Side-chain changes in a nanobody directed at a Haladaptatus Hsp20 protein

The surface covered by the binder consisted mainly of beta strands and adjoining loops on an Hsp20/alpha crystallin family protein from unclassified Haladaptatus. All structures and binding outcomes were computed, and none was measured.

Target sequence: MNKSRSDTDLHVARYEYESGWVVAVDLLELAIDTEYVTVDYLEEEAVIGIDTPTLKTEIDLTLPEQEAEHRFNNGVLVIKNVT

Starting nanobody (VHH): QVQLVESGGGLVQAGDSLRLSCAASGRTFSSHSMGWFRQALGKEREFVAVITRRFGSTYYTDSVKGRFTISRDNAKNTVYLQMNSLKPEDTAVYYCARLSGVTVLDGNLAVEADYWGQGTQVTVSS

The predicted pose of the binder on its target:
Amino acid sequence: MNKSRSDTDLHVARYEYESGWVVAVDLLELAIDTEYVTVDYLEEEAVIGIDTPTLKTEIDLTLPEQEAEHRFNNGVLVIKNVT
Amino acid sequence: QVQLVESGGGLVQAGDSLRLSCAASGRTFSSHSMGWFRQALGKEREFVAVITRRFGSTYYTDSVKGRFTISRDNAKNTVYLQMNSLKPEDTAVYYCARLSGVTVLDGNLAVEADYWGQGTQVTVSS
Repeated sequence: MNKSRSDTDLHVARYEYESGWVVAVDLLELAIDTEYVTVDYLEEEAVIGIDTPTLKTEIDLTLPEQEAEHRFNNGVLVIKNVT
Repeated sequence: QVQLVESGGGLVQAGDSLRLSCAASGRTFSSHSMGWFRQALGKEREFVAVITRRFGSTYYTDSVKGRFTISRDNAKNTVYLQMNSLKPEDTAVYYCARLSGVTVLDGNLAVEADYWGQGTQVTVSS
């Protein structure tokens, strides 16, 4: 047994295009303000942090490239290549 | 590639202390969440301790709280488990793991591991 998992799984979708890529993190089911969400970039990863009084989460997401940017769109965290 | 190598296990008496070390190699060791797990003979592997990447917060299974301490030294790419006041029920193979996810919800910890060490045996005699 090499893992344990909670009810708070994050839904992540990955898309690749000729002109770039997107990693989308669906935060809608958590019903949290994006002010509680942090995104840090380290090498080819994004570290997603959520830090509320009842939920603390750290998730590492592998990215296609080191350079990335993000924005929030209606409860979805959108991480993409830099233009 | 990540490789994790545990060391420091052995045979000790109840009440003794041991410090386990987990040396990591590979590109992405520093700043990852790390954990210690253990598996006693005939039982499922269980969580022991976690140290988080981002905040350095520590979490422990109830049976070891106050006795075990997880720590890390990023300069040496090493995570430690200091085990004090050892009991026979602490006897197990101890595994180091790199974690790809750590969640605490209403005090309940859930973790996802992506790399495991080979384990080091700890035996505590009464």

Residues were numbered sequentially along each chain, without an antibody scheme. Each round altered the incumbent, the best design so far. The starting nanobody had no reliably modelled position on the target.

In round 1, with Ser31 to Arg in CDR1 and Tyr59 to Glu in CDR2, the target was predicted to find the binder an essentially unchanged partner. The variant could not be placed reliably either, and the starting design remained the incumbent.

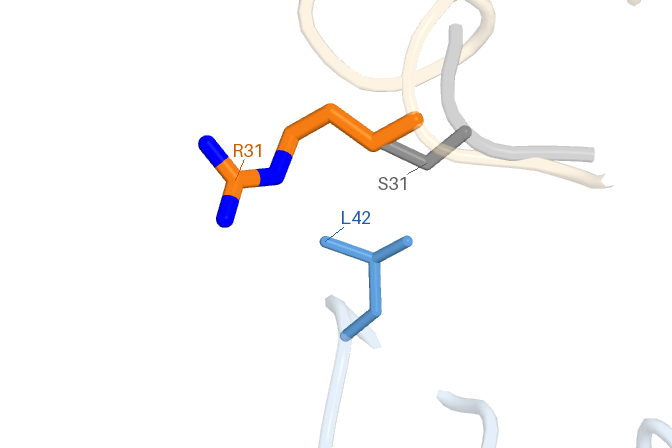
Ser31 to Arg near target Leu42, with the old side chain gray, the new one orange and the target residue blue. Dashes in these pictures mark polar contacts in a single prediction; the text follows the consensus of the predictions, so the two can differ.

Round 2 introduced Ser33 to Lys in CDR1 and Glu112 to Lys in CDR3, and the result was an improvement in predicted binding. A defined pose emerged, in which Lys33 lay against target Glu58 and formed a salt bridge with target Asp60, while Lys112 made no consistent contact. Charge pairing plausibly helped, although this round did not separate the changes. Both were kept.

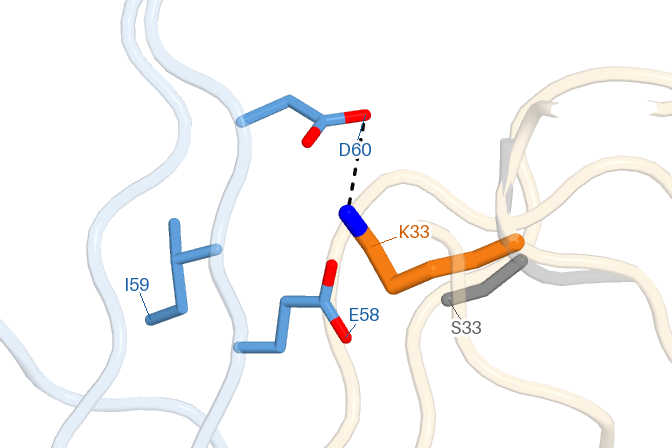
Ser33 to Lys with target Glu58, Ile59 and Asp60.

In round 3, incorporating Arg54 to Ile in CDR2 greatly boosted predicted affinity. Arginine had made a hydrogen bond to target Thr38 and a salt bridge with target Asp40. Isoleucine gave these up but still packed against both residues and reached target Val47 and Ile48, while binder Phe55 and Ser57 gained contacts with target Lys56. Covering nonpolar strand surface apparently outweighed the lost polar bonds, and Ile54 was carried forward.

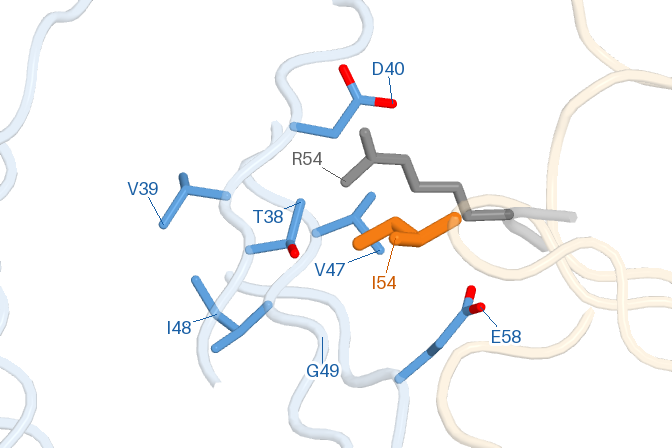
Arg54 to Ile with target Thr38, Asp40, Val47, Ile48 and Glu58.

With Asp106 to Phe in CDR3, in round 4, binding was expected to fall far below the incumbent's. The aspartate's backbone had hydrogen-bonded to that of target Thr54, whereas phenylalanine found no stable contact, suggesting that this end of the loop had come loose. The change was discarded.

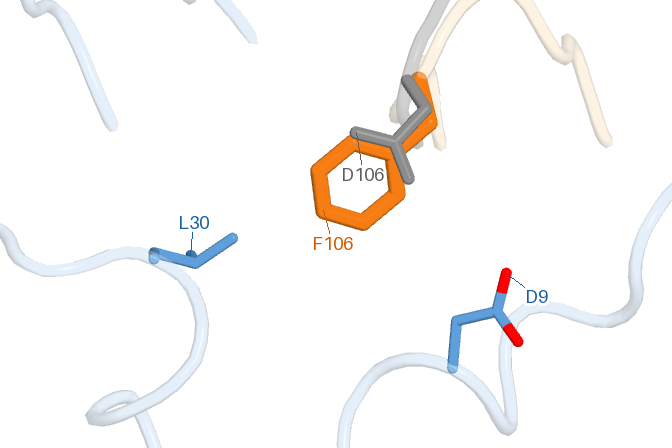
Asp106 to Phe with target Asp9 and Leu30, the old binder superposed on the new pose.

In round 5, Val104 to Thr in CDR3 made the binder a much looser predicted partner. Valine had shared a backbone hydrogen bond with target Lys56, and the variant had no dependable pose. Since the two side chains are similar in shape, added polarity was a possible cause. Val104 stayed.

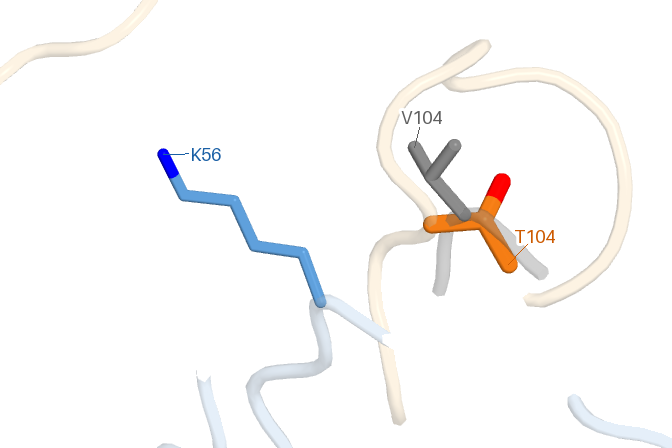
Val104 to Thr with target Lys56, the variant superposed on the earlier pose.

Round 6 introduced Arg27 to Pro in CDR1 and produced no appreciable shift in computed binding. Both residues only grazed target Glu43, so there was probably little to lose. The incumbent stood.

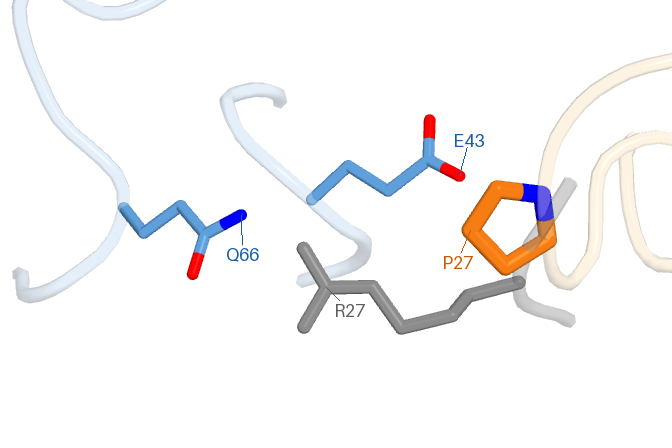
Arg27 to Pro with target Glu43 and Gln66.

Incorporating Lys112 to Asp in round 7 left predicted affinity about the same. Lysine had lacked a consistent partner, and aspartate merely brushed target Ser4 and Arg5. Elsewhere, binder Arg27 gained a salt bridge with target Glu43, while binder Asp114 approached the like-charged target Asp60. Lys112 was retained, although its charge seemed unimportant.

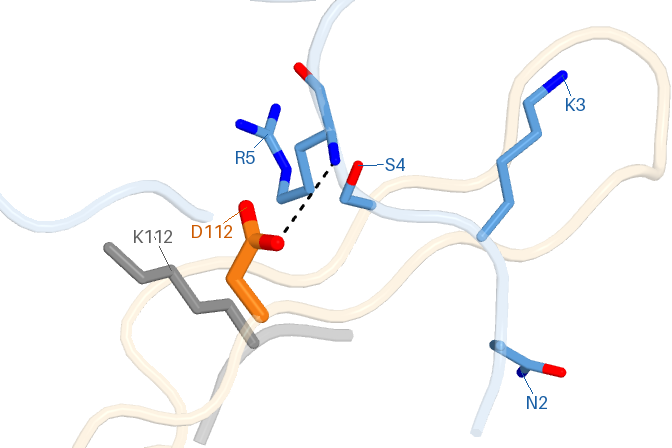
Lys112 to Asp with target Asn2, Lys3, Ser4 and Arg5.

For Val111 to Met in CDR3, in round 8, binding was expected to decrease sharply. Valine had made no persistent target contact, yet the variant could not be placed with confidence and was dropped. The contacts did not explain this, though valine may have supported the loop's shape.

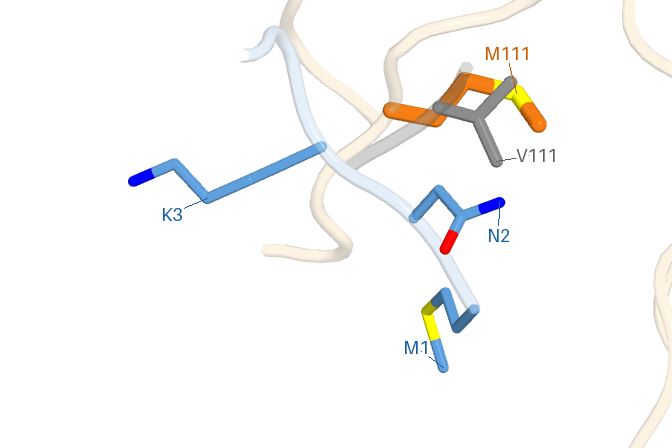
Val111 to Met with target Met1, Asn2 and Lys3, the variant superposed on the earlier pose.

When round 9 combined Lys33 to Trp with Val104 to Tyr, the target was predicted to find the binder a looser partner. Tryptophan still lay against target Glu58 but lost the salt bridge to target Asp60, while tyrosine preserved the backbone bond to target Lys56. CDR1 also lost packing against target Leu42. The missing charge was a plausible but unisolated cause, and neither change was kept.

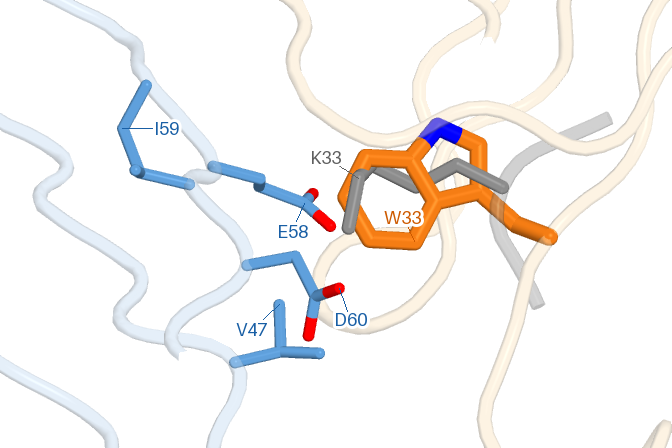
Lys33 to Trp with target Val47, Glu58, Ile59 and Asp60.

Round 10 introduced Lys33 to Tyr alone, and a steep decline in modelled binding followed. No reliable pose remained, consistent with a neutral ring being unable to replace a positive charge beside target Glu58 and Asp60. The incumbent was retained.

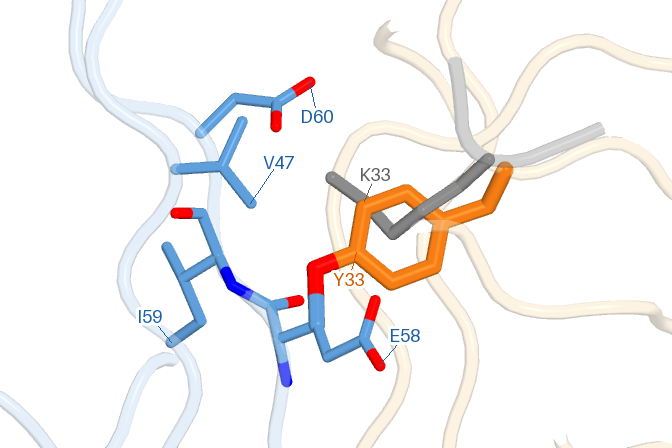
Lys33 to Tyr with target Val47, Glu58, Ile59 and Asp60.

In round 11, incorporating Arg53 to Phe and Phe55 to Ser in CDR2 reduced predicted affinity. Phe53 kept arginine's packing against target Leu42 and Val47 but not its salt bridge with target Asp40. Ser55 kept a backbone hydrogen bond to target Glu58 but gave up the ring's broad contact with target Gly49, Ile50, Asp51, Lys56 and Glu58. Either loss could have been responsible, and both changes were rejected.

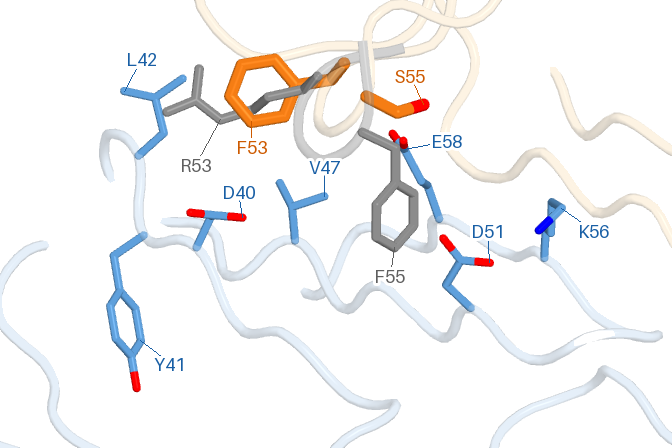
Arg53 to Phe and Phe55 to Ser with target Asp40, Leu42, Val47, Asp51, Lys56 and Glu58.

With the reversion Lys33 to Ser in round 12, binding was expected to drop far below the incumbent's. Serine hydrogen-bonded to target Glu58 but offered no salt bridge to target Asp60, and several CDR2 contacts lapsed. Because binder Lys112 was still present, this variant isolated the value of Lys33, which stayed.

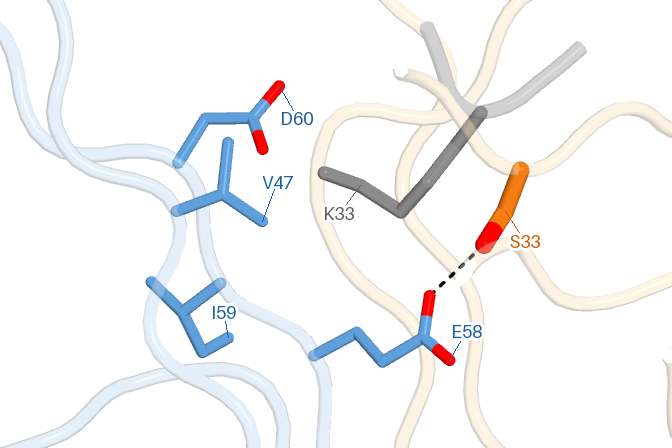
Lys33 to Ser with target Val47, Glu58, Ile59 and Asp60.

In round 13, Tyr59 to Arg made the binder a far looser partner in the prediction. Tyrosine had only skimmed target Lys56, yet the variant had no trustworthy pose and was set aside. Repulsion from that lysine was conceivable, although glutamate here had brought no evident benefit in the paired change of round 1.

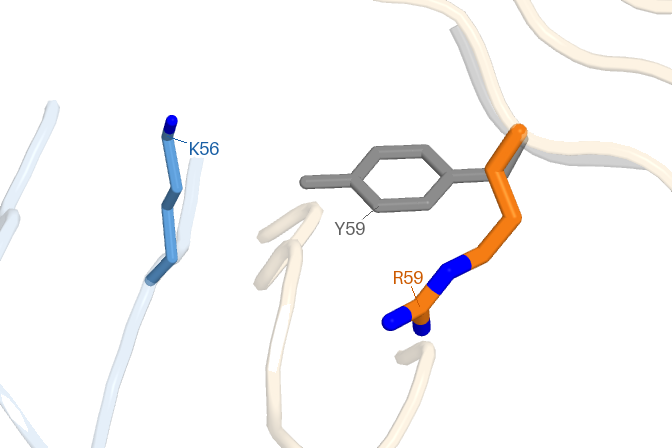
Tyr59 to Arg with target Lys56, the variant superposed on the earlier pose.

Round 14 introduced Gly101 to Ser in CDR3 and yielded an improvement in predicted binding. Glycine had scarcely reached target Glu58 and Ile59, whereas serine packed against Ile59. A small side chain may have filled a gap or steadied the backbone, despite binder Asp114 moving close to the like-charged target Asp60. This variant became the incumbent.

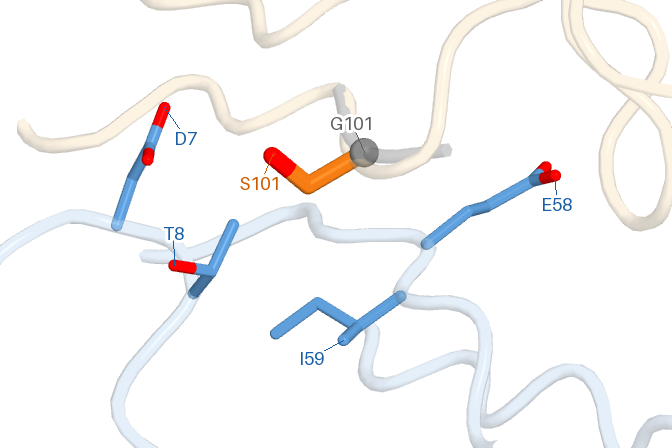
Gly101 to Ser with target Asp7, Thr8, Glu58 and Ile59.

Incorporating Arg27 to Ser in round 15 did not noticeably alter computed affinity. Arginine had made marginal contact with target Glu43 and Gln66, and serine with Glu43 alone. As with proline, the position appeared tolerant, and the change was not adopted.

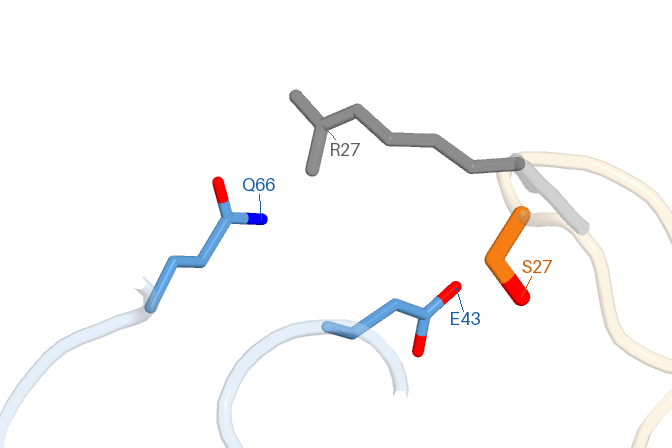
Arg27 to Ser with target Glu43 and Gln66.

For Ser57 to Arg in CDR2, in round 16, binding was expected to stay level with the incumbent's. Serine had lightly touched target Lys56. Arginine formed a salt bridge with target Asp51 but brought its charge near that lysine, which lost its packing with binder Phe55. These effects may have cancelled, and Ser57 remained.

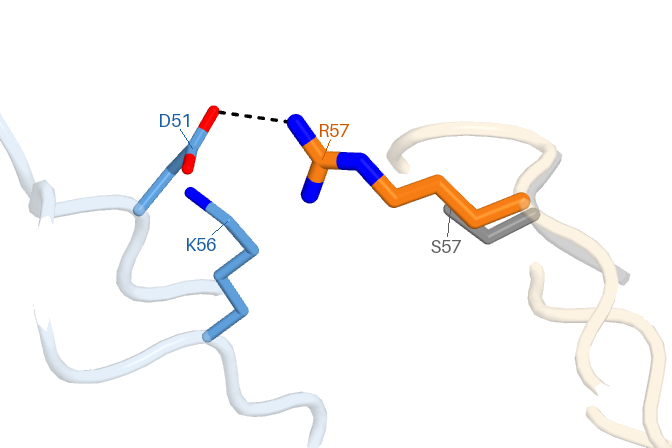
Ser57 to Arg with target Asp51 and Lys56.

When round 17 paired Leu105 to Glu with Asp106 to Phe in CDR3, the binder was predicted to be a roughly unchanged partner. Glutamate packed against target Leu55 as leucine had, and phenylalanine kept the backbone bond to target Thr54 while adding packing there. Phe106 was thus tolerated, unlike in round 4, possibly owing to Glu105 or the intervening Ser101. Neither change was kept.

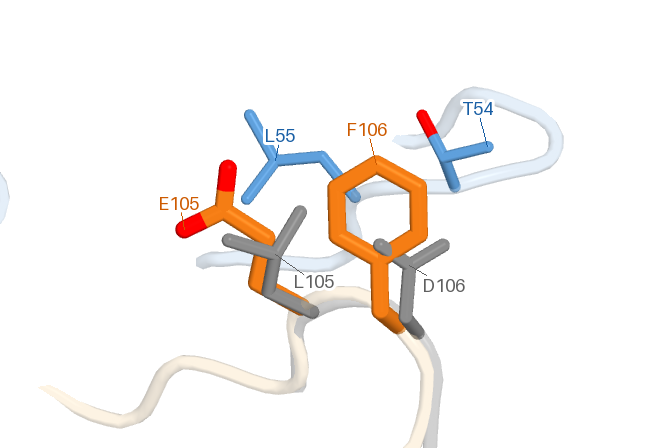
Leu105 to Glu and Asp106 to Phe with target Thr54 and Leu55.

Round 18 introduced Thr103 to Val in CDR3, and the result was a decline in predicted binding. Valine preserved packing against target Thr57 but lost the hydrogen bond to it, and binder Ser101 no longer packed against target Ile59. The similar shapes pointed to the hydroxyl as the useful feature, and Thr103 stayed.

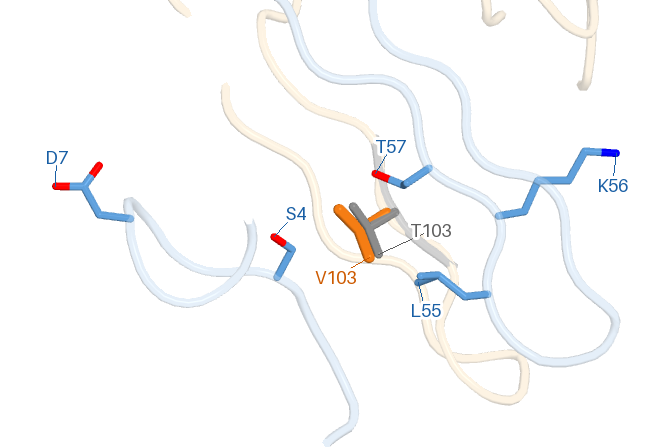
Thr103 to Val with target Leu55, Lys56 and Thr57.

The best design was that of round 14, carrying Ser33 to Lys, Arg54 to Ile, Gly101 to Ser and Glu112 to Lys. It was predicted to bind far better than the start, with moderate confidence in its interface.

Final sequence: QVQLVESGGGLVQAGDSLRLSCAASGRTFSSHKMGWFRQALGKEREFVAVITRIFGSTYYTDSVKGRFTISRDNAKNTVYLQMNSLKPEDTAVYYCARLSSVTVLDGNLAVKADYWGQGTQVTVSS

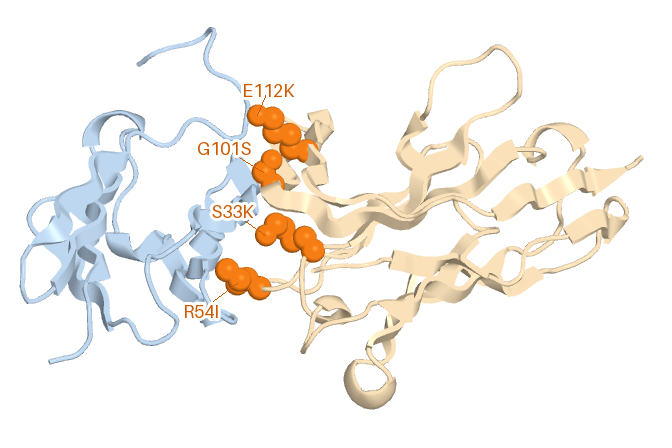
The final complex, with the target pale blue, the binder pale orange and side chains differing from the start as orange spheres.

Overall, the predictions favored a binder that met the target's acidic residues with well-placed positive charges and covered the nonpolar surface beside them. Binder Lys33, facing target Asp60, had the clearest support. Binder Arg53 paired with target Asp40, and the untested binder Arg98 with target Glu45 and Asp60. At binder position 54, hydrophobic isoleucine was strongly preferred to arginine, and the ring of neighboring Phe55 supplied broad packing.

In CDR3, the predictions favored backbone pairing along the target from Thr54 to Asp60, supported by a small serine at binder position 101, a hydroxyl-bearing threonine at 103 and nonpolar valine at 104. Binder positions 27, 57 and 112 tolerated the substitutions tried. The changes to avoid were an uncharged residue at 33, the combined loss of Arg53 and Phe55, arginine at 59, valine at 103, threonine at 104 and methionine at 111, while phenylalanine at 106 depended on its context.